# Mutating an antibody Fv against a phage tail collar domain

The target was a bacterial phage tail collar domain-containing protein.

Target sequence: MMVIDEDLEILLGAIYLFPYPFVPKKWLICDGRSLPTAQYEPLFSLLGNTYGGDGKTTFALPNLIGAEPHPNMKYCIAYSGIFPQRP

Starting Fv, numbered sequentially along each chain: VH: QVKLQQSGAEFVKAGASVKLSCKTSGYDFDLQLMHWVKQSPGQGLEWIGEIQAEFSYANYNQKFKGKATLTVDKSSSTAYMHLNSLTSEDSAVYYCTSEIGFSSSWGQGTTVTVSS VL: DIELTQSPLSLPVSLGDQASISCTSSQSLLSRNGETDLHWYLQKPGQSPKLLIYTVSKRASGVPDRFSGSGSGTDFTLKISRVEAADLGIYFCSQDTYDEVTFGGGTKLEIK

Here is the predicted structure of the unmutated complex.
């Protein structure tokens, strides 16, 4: 099936709960930290400064530390992927 | 921006071991994926492996398993690469490099010279 | 094992010329996420490699627009519309599509 790989595409800014002892490539832990906009421009275009930062040179990730159902799991956000289409 | 400062040149005898360091600043080291790359004159660039400081998780190029060991010290924001059983084929410049979003930073390189 | 083959190995030019460098992968670099993690680096004499182009065609911060990348699947090209002295050095393509990183053998851009 020529389109099976498209069914597994990751949307930019998707948040998943991972049980791995590593952070997958192109993902960051949702720990509320501030990020430079210049290095994360696609993600910044979706989040703005909704979770913090000055909205110019910095923005923040959601902080989901402690919301995990198990202490070995982490919520992570994709900073690379298919840009989600707005309705 | 991440700044990567590598340890100084190494001049060692065949059969010895060496531990190279890569100190980071200006970046949260716990999020950083650190790569190590070998550059030898006639072979270009070879990826040795990567290490994720958050979990001390390392992934190696199969060619370098048993040769290289990657570690991190979170308290000093320093990544290390240990090379064992050195031969003249290990003489090269070794770089650490990190990826931060859609940019990358490279250390200045550490030259290792292995004498017979 | 994904091999990257660059062509040519040496590219002598005059300042102001257009330059074109090829990178061919032994297998498709289109990941399941729809991304193509093919990058270009420039290593100037005596310096570390520096990122020039990421994800096929996107210029890294501070890279002039005379540099452009293109391609898909297995075949990729870096073009320099007007070569300047600051552009001289060795160009490497790289990929990190799966759990490995590989580099092309390099293309030396040098003055005729």
């Amino acid at each position: 099936m020529m389109v099976i790989d498209e069914d597994l595409e990751i949307l930019l800014g998707a948040i998943y709960l991972f049980p791995y002892p590593f952070v997958p490539k192109k993902w960051l832990i949702c720990d509320g930290r501030s990020l430079p906009t210049a290095q994360y421009e696609p993600l910044f275009s979706l989040l703005g400064n909704t979770y913090g930062g000055d909205g110019k040179t910095t923005f923040a990730l959601p902080n989901l530390i402690g919301a995990e159902p198990h202490p070995n799991m982490k919520y992570c956000i994709a900073y690379s992927g298919i840009f989600p289409q707005r309705p | 921006q991440v700044k990567l400062q590598q340890s100084g040149a190494e001049f060692v005898k065949a059969g010895a071991s060496v531990k190279l360091s890569c100190k980071t600043s200006g970046y949260d080291f716990d999020l950083q994926l650190m790569h190590w790359v070998k550059q030898s004159p006639g072979q270009g660039l070879e990826w040795i492996g990567e290490i994720q400081a958050e979990f001390s998780y390392a992934n190696y190029n199969q060619k370098f398993k048993g040769k290289a060991t990657l570690t991190v010290d979170k308290s000093s924001s320093t990544a290390y690469m240990h090379l064992n059983s050195l031969t003249s084929e290990d003489s090269a410049v070794y770089y650490c490099t990190s990826e931060i979003g859609f940019s990358s930073s490279w250390g200045q390189g550490t030259t290792v010279t292995v004498s017979s | 094992d994904i091999e990257l083959t660059q062509s040519p190995l040496s590219l002598p030019v005059s300042l102001g010329d257009q330059a074109s460098i090829s990178c061919t992968s032994s297998q498709s670099l289109l990941s399941r996420n729809g991304e193509t993690d093919l990058h270009w680096y420039l290593q100037k004499p005596g310096q570390s490699p520096k990122l020039l182009i990421y994800t096929v065609s996107k210029r890294a911060s501070g890279v002039p627009d005379r540099f452009s990348g293109s391609g898909s699947g297995t075949d990729f090209t870096l073009k320099i519309s007007r070569v300047e002295a600051a552009d001289l050095g060795i160009y490497f393509c790289s990929q990190d599509t799966y759990d490995e990183v590989t580099f092309g053998g390099g293309t030396k851009l040098e003055i005729k």

All structures and effects on binding described here were computed, and none has been tested by experiment.

## Candidate 1: VH L31G/Q52F/F102V and VL N33S

VH L31G/Q52F/F102V with VL N33S gave a large predicted loss against the starting design. Originally, VH L31 lay against target R33, VH Q52 hydrogen-bonded to the backbone of target V23, and VH F102 rested on target P42. VL N33 only grazed the target. Shrinking two hydrophobic side chains and removing an amide may have weakened several contacts, but no reliable pose emerged to show this.

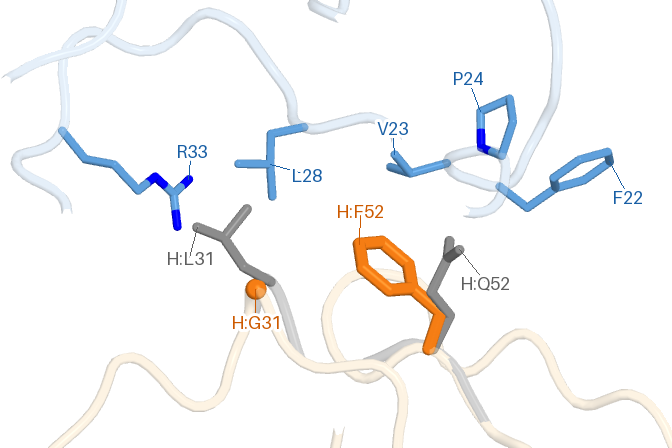
VH Q52F/L31G overlaid on the earlier pose near target F22, V23 and R33, with old side chains gray, new ones orange and target residues blue. Dashes in these pictures mark polar contacts in a single prediction; the discussion ignores those that don't recur across predictions.

## Candidate 2: VH Q52E/G101E/S103T

VH Q52E/G101E/S103T was far inferior by the score, and its placement was uncertain. In the starting design, the backbone of VH G101 hydrogen-bonded to target Y40, while VH S103 brushed target Q39. Glutamate would crowd the glycine site and, at VH 52, replace a hydrogen-bond donor with a negative charge. Either could have contributed.

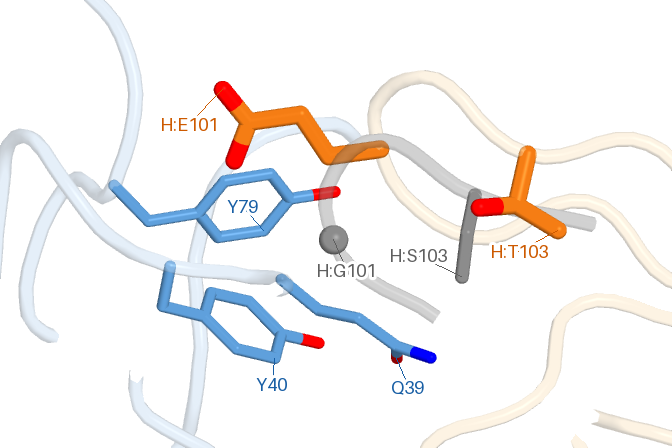
VH G101E/S103T beside target Q39, Y40 and Y79.

## Candidate 3: VH Y57G/G101N and VL R32K

A predicted loss followed VH Y57G/G101N with VL R32K. VH Y57 had packed against target F22, and VL R32 had formed a salt bridge with target D5. Lysine kept the charge, but the aromatic ring was gone and VH 101 again acquired a side chain. Without a dependable pose, the cause remained open.

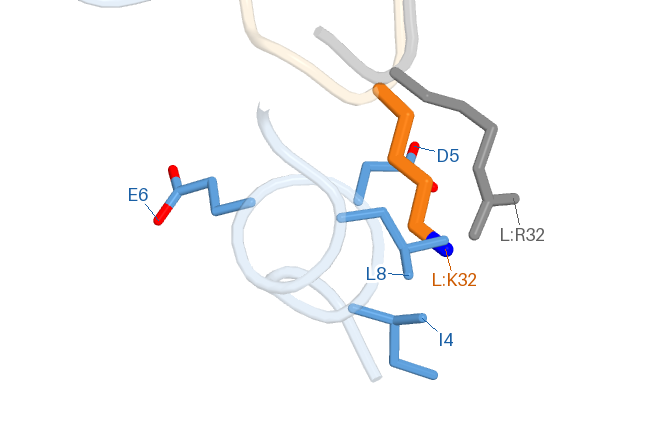
VL R32K overlaid on the earlier pose near target D5, E6 and L8.

## Candidate 4: VH L31W/S103Y and VL N33L/E35L

Combining VH L31W/S103Y with VL N33L/E35L proved inferior by the score. Leucine could not reproduce the salt bridge from VL E35 to target K26 or its hydrogen bond to target S80, and both VH mutations added bulk near the target. The model could not place this candidate with confidence, so no single mutation could be blamed.

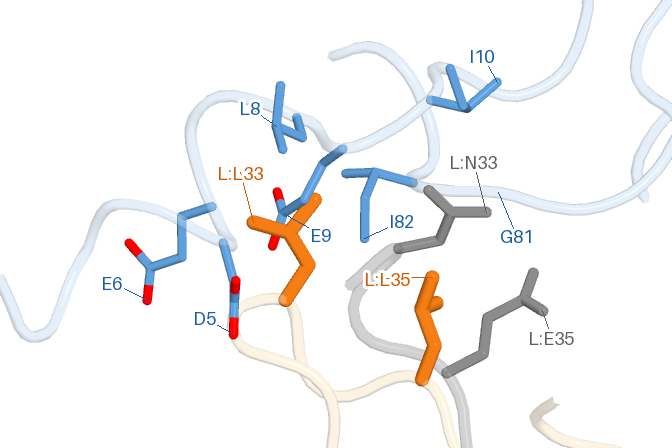
VL N33L/E35L overlaid on the earlier pose near target L8, E9, I10 and I82.

## Candidate 5: VH F55K and VL R32Y/E35Q

VH F55K with VL R32Y/E35Q brought a large predicted loss and no trustworthy pose. VH F55 had covered target P21, F22 and V23, a nonpolar patch that probably suited lysine poorly. The VL mutations also removed the charges that had paired with target D5 and K26.

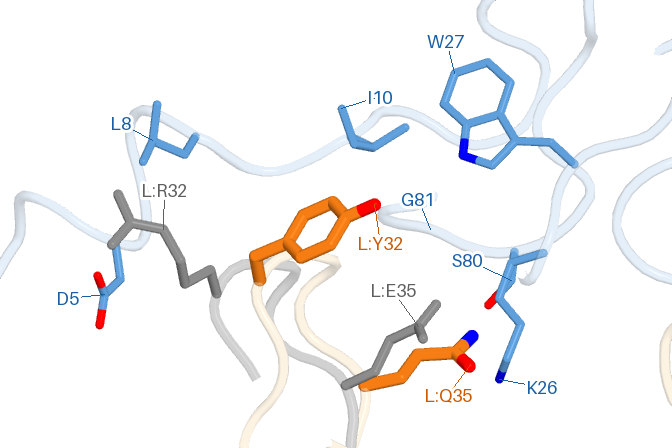
VL R32Y/E35Q overlaid on the earlier pose near target D5, K26 and S80.

## Candidate 6: VL N33W

VL N33W left the score essentially unchanged. Asparagine had skimmed target L8, E9, I10 and I82, whereas tryptophan settled against I10. The pose shifted, bringing VH F55 onto target I29 and VH S103 onto target Q39, but separating VH Q52 from target F22. These changes may have offset one another, and the mutation was not kept.

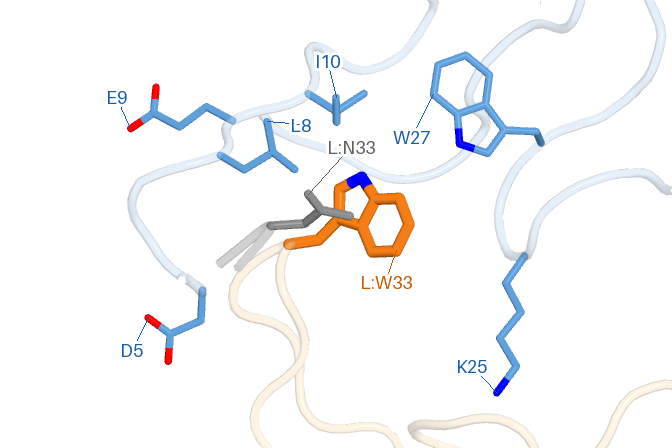
VL N33W near target E9, I10 and W27.

## Candidate 7: VL E35S

With VL E35S, predicted binding stayed about level. Serine held no stable target contact, giving up the bonds to target K26 and S80, while VH Y27 gained packing on target P36. The glutamate therefore seemed dispensable here, perhaps because VL D37 also paired with target K26. The starting design remained the running best.

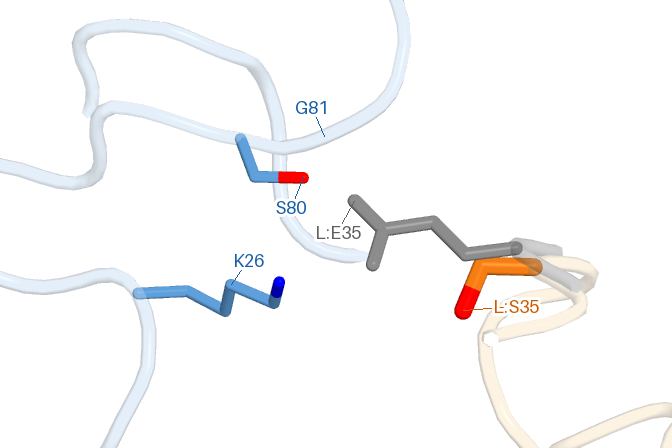
VL E35S near target K26, S80 and G81.

## Candidate 8: VH Q52Y/E54F and VL R32I

VH Q52Y/E54F with VL R32I fell far below the running best by the score. VH Q52 and E54 had lain against target V23 and I29, respectively, where two added rings may have been too bulky. Isoleucine also could not maintain the salt bridge to target D5. The pose was too uncertain to test either explanation.

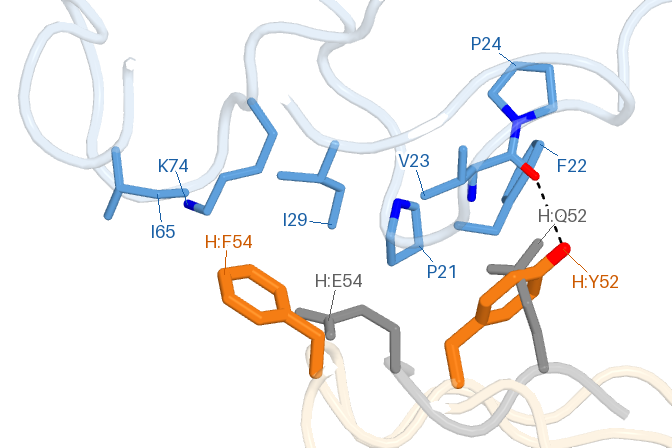
VH Q52Y/E54F near target F22, V23, I29 and K74.

## Candidate 9: VL Y98W

VL Y98W produced neither a clear predicted gain nor a loss and was set aside. Both residues hydrogen-bonded to target K25 through their own backbone, which probably explained why the ring mattered little. Elsewhere, VH F55 picked up target I29 and VH Q52 lost its packing on target F22.

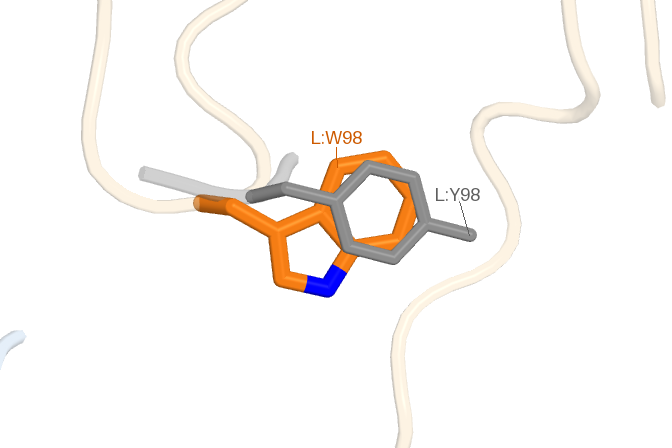
VL Y98W, with no target residue close enough to be drawn.

## Candidate 10: VL N33H

VL N33H was superior by the score and became the running best. Where asparagine had made only glancing contact, histidine packed against target I10, K26, W27 and S80 and hydrogen-bonded to the S80 backbone. Its compact ring apparently fitted a site that the larger tryptophan had engaged only at I10.

The pose also moved. VH L31 reached target L35, and VH E54 left target I29 for a salt bridge with target R33, close to the like charge of target D31. VH Q52 and F55 lost packing on target F22 and P21, respectively.

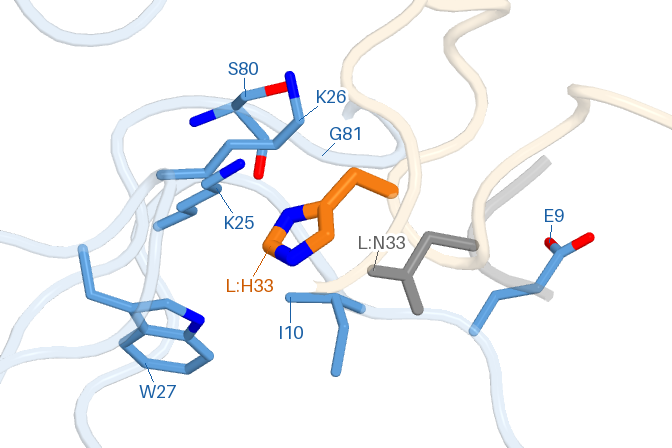
VL N33H among target I10, K26, W27 and S80.

## Candidate 11: VH Y57W and VL T97S/D99Y

Adding VH Y57W and VL T97S/D99Y to the new running best caused a predicted loss. Tryptophan packed on target F22 as tyrosine had. The two VL positions, previously without steady contact, only brushed the target, S97 at K25 and Y99 at F22, P24 and K25. Meanwhile, VH L31 slipped off target L35.

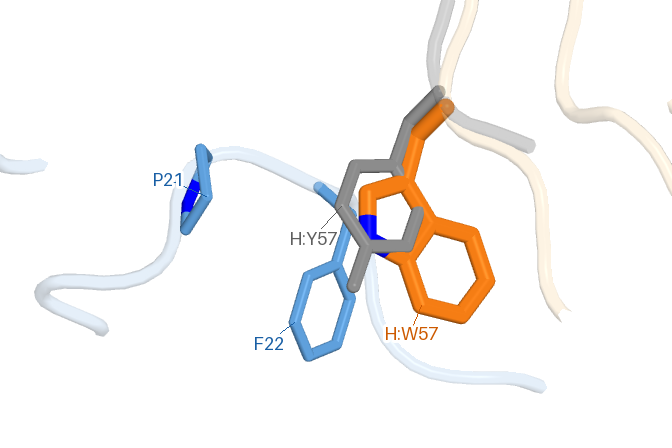
VH Y57W beside target P21 and F22.

## Candidate 12: VH Y57W

VH Y57W alone was inferior by the score. The larger ring still lay against target F22 and found no new partner, so the contacts did not explain the decline. This mutation could have accounted for at least part of the previous candidate's predicted loss.

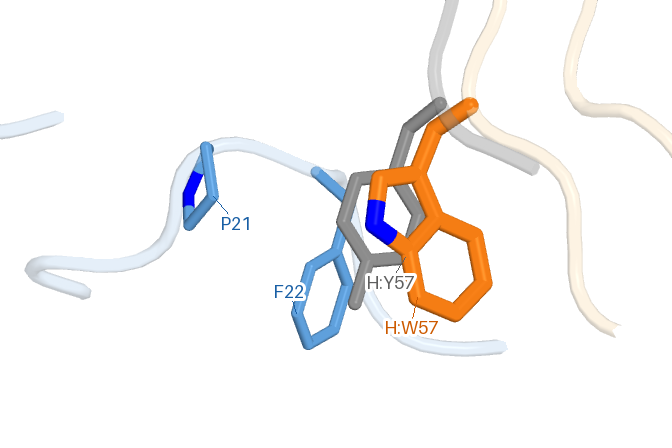
The single mutation VH Y57W next to target P21 and F22.

## Candidate 13: VH Y27L/F55V/Y57W/F102Y

VH Y27L/F55V/Y57W/F102Y delivered a predicted gain, and all four mutations were carried forward. In the preceding running best, VH F102 had simply packed on target Q39. Tyrosine restored a backbone-to-backbone hydrogen bond with Q39, packed on target P42 and Y79, and hydrogen-bonded to target S80, plausibly through its added hydroxyl. VH I100 gained packing on target Q39 and Y40, and VH L27 traded a light touch on target Q39 for packing on target P36.

VH F55 had covered target V23, I29 and K74, whereas valine made only faint contacts. VH W57 now reached target P21 as well as F22, and VH E54 returned to target I29. Shrinking VH 55 may have made room for the tryptophan that had been unfavorable alone, but no mutation could be credited separately.

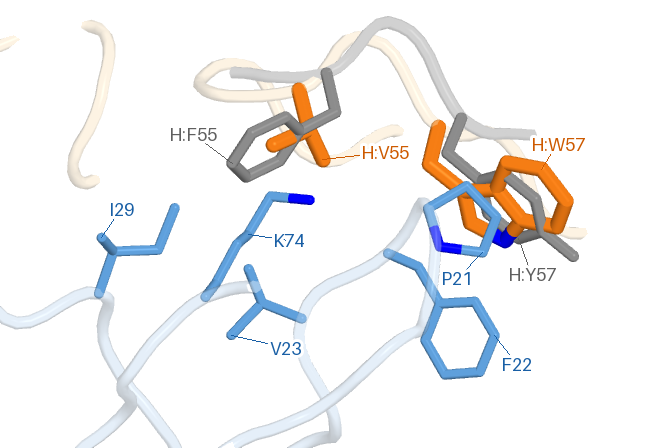
VH F55V/Y57W near target P21, F22, V23, I29 and K74.

## Candidate 14: VH L33I/E99Q and VL E100P

VH L33I/E99Q with VL E100P was superior by the score and took over as the running best. VH 33 and VL 100 had no steady target contact before or after, and VH 99 continued to graze target Y79. VH L27 and E54 even lost their packing on target P36 and I29. Contacts did not account for the predicted gain, although removing two negative charges or stiffening a loop with proline might have helped.

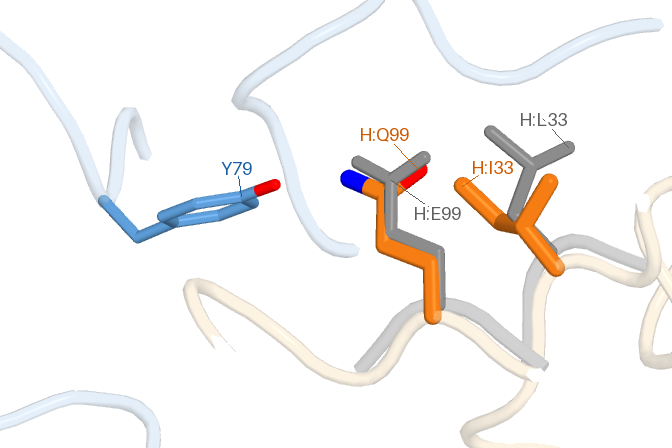
VH E99Q/L33I shown with target Y79.

## Candidate 15: VL H33F

VL H33F roughly tied the running best by the score, so histidine stayed. Phenylalanine preserved the packing on target I10, K26, W27 and S80 and the backbone-to-backbone hydrogen bond that histidine now made with target I82. It added target G81 but lacked the hydrogen bond to S80, and VL R32 lost one to the target L8 backbone. The tie suggested that a well-fitting ring mattered more than its polarity.

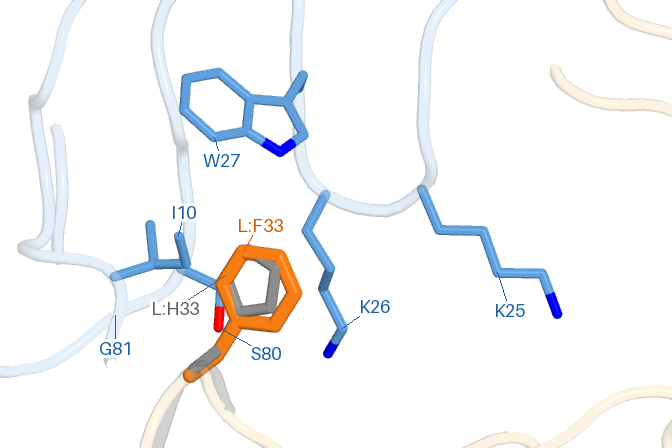
VL H33F among target I10, K26, W27, S80 and G81.

## Candidate 16: VH G101M

VH G101M incurred a large predicted loss. Methionine packed on target Y40 and Y79, but the glycine's backbone hydrogen bond to Y40 disappeared. VH I100 lost its packing on target Q39 and Y40, and VH Y102 lost its backbone bond to Q39, while VH E54 regained target I29. The new side chain seemed to pry CDR-H3 from its seat.

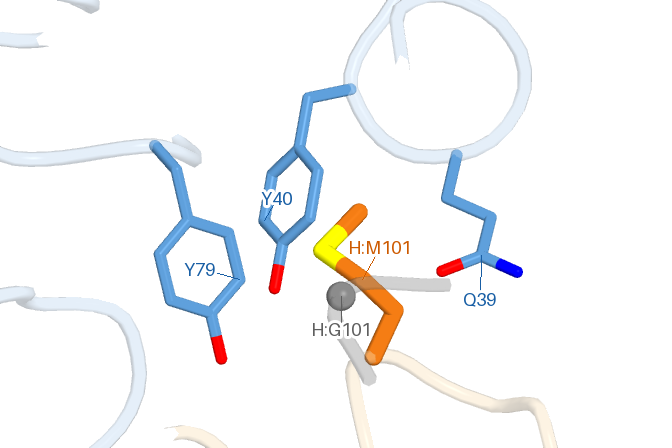
VH G101M near target Q39, Y40 and Y79.

## Candidate 17: VH G101H

VH G101H was far inferior by the score. Histidine lay against target Y79 without the hydrogen bond to target Y40. VH I100 came off target Q39, and VH Y102 lost both its backbone bond to Q39 and its packing on target P42. Every candidate replacing this glycine had fared worse, suggesting that the loop needed its small size or backbone flexibility.

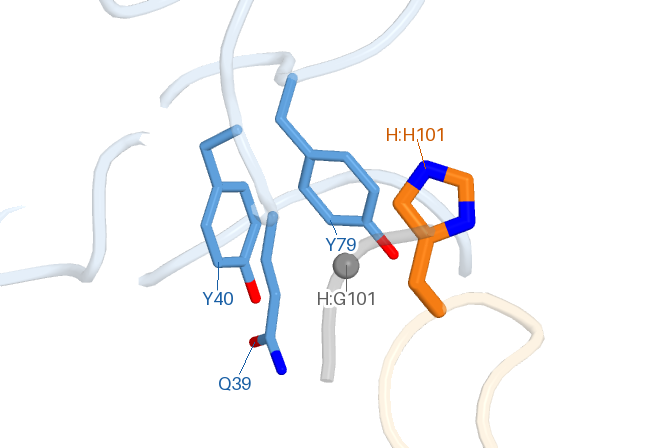
VH G101H near target Q39, Y40 and Y79.

## The final design

Candidate 14 was the overall best, far superior to the start by the score and with a confidently predicted interface. It carried VH Y27L/L33I/F55V/Y57W/E99Q/F102Y and VL N33H/E100P.

Final sequence: VH: QVKLQQSGAEFVKAGASVKLSCKTSGLDFDLQIMHWVKQSPGQGLEWIGEIQAEVSWANYNQKFKGKATLTVDKSSSTAYMHLNSLTSEDSAVYYCTSQIGYSSSWGQGTTVTVSS VL: DIELTQSPLSLPVSLGDQASISCTSSQSLLSRHGETDLHWYLQKPGQSPKLLIYTVSKRASGVPDRFSGSGSGTDFTLKISRVEAADLGIYFCSQDTYDPVTFGGGTKLEIK

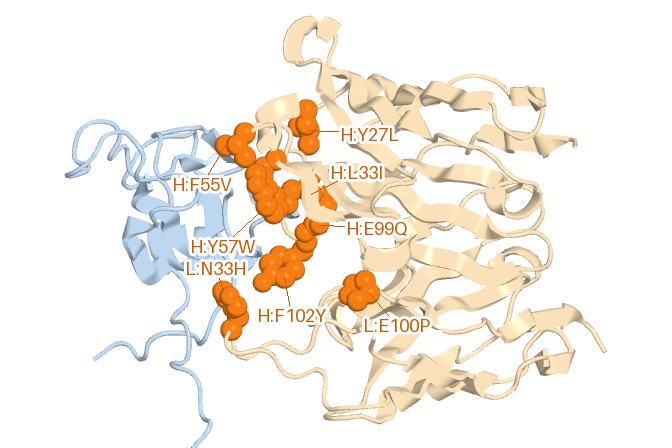
The final complex, with the target pale blue, the binder pale orange and side chains differing from the start as orange spheres.

## What the predictions favored for this target

The predictions favored a close-fitting CDR-H3, with VH I100 against target Q39 and Y40, and glycine at VH 101 bonding through its backbone to Y40. An aromatic residue at VH 102 served this region throughout, and the final tyrosine also reached target P42, Y79 and S80. In CDR-L1, a single ring at VL 33, histidine or phenylalanine, best filled the site formed by target I10, K26, W27 and S80.

Around these sites, VH W57 covered target P21 and F22, VH Q52 bonded to the target V23 backbone, and VH L31 and E54 met target R33. VL R32 held target L8 and I10, and the VL D96 backbone bonded to target K25. Acidic VL E35 and D37 paired with target K26, although E35 had been replaceable in the starting design.

The predictions argued most clearly against any side chain at VH 101, and against tryptophan at VH 57 without accompanying changes. Replacing VH Q52 or VL R32 also warranted caution, though both were only mutated in combinations. New packing offered no predicted benefit when it displaced the backbone hydrogen bonds of CDR-H3.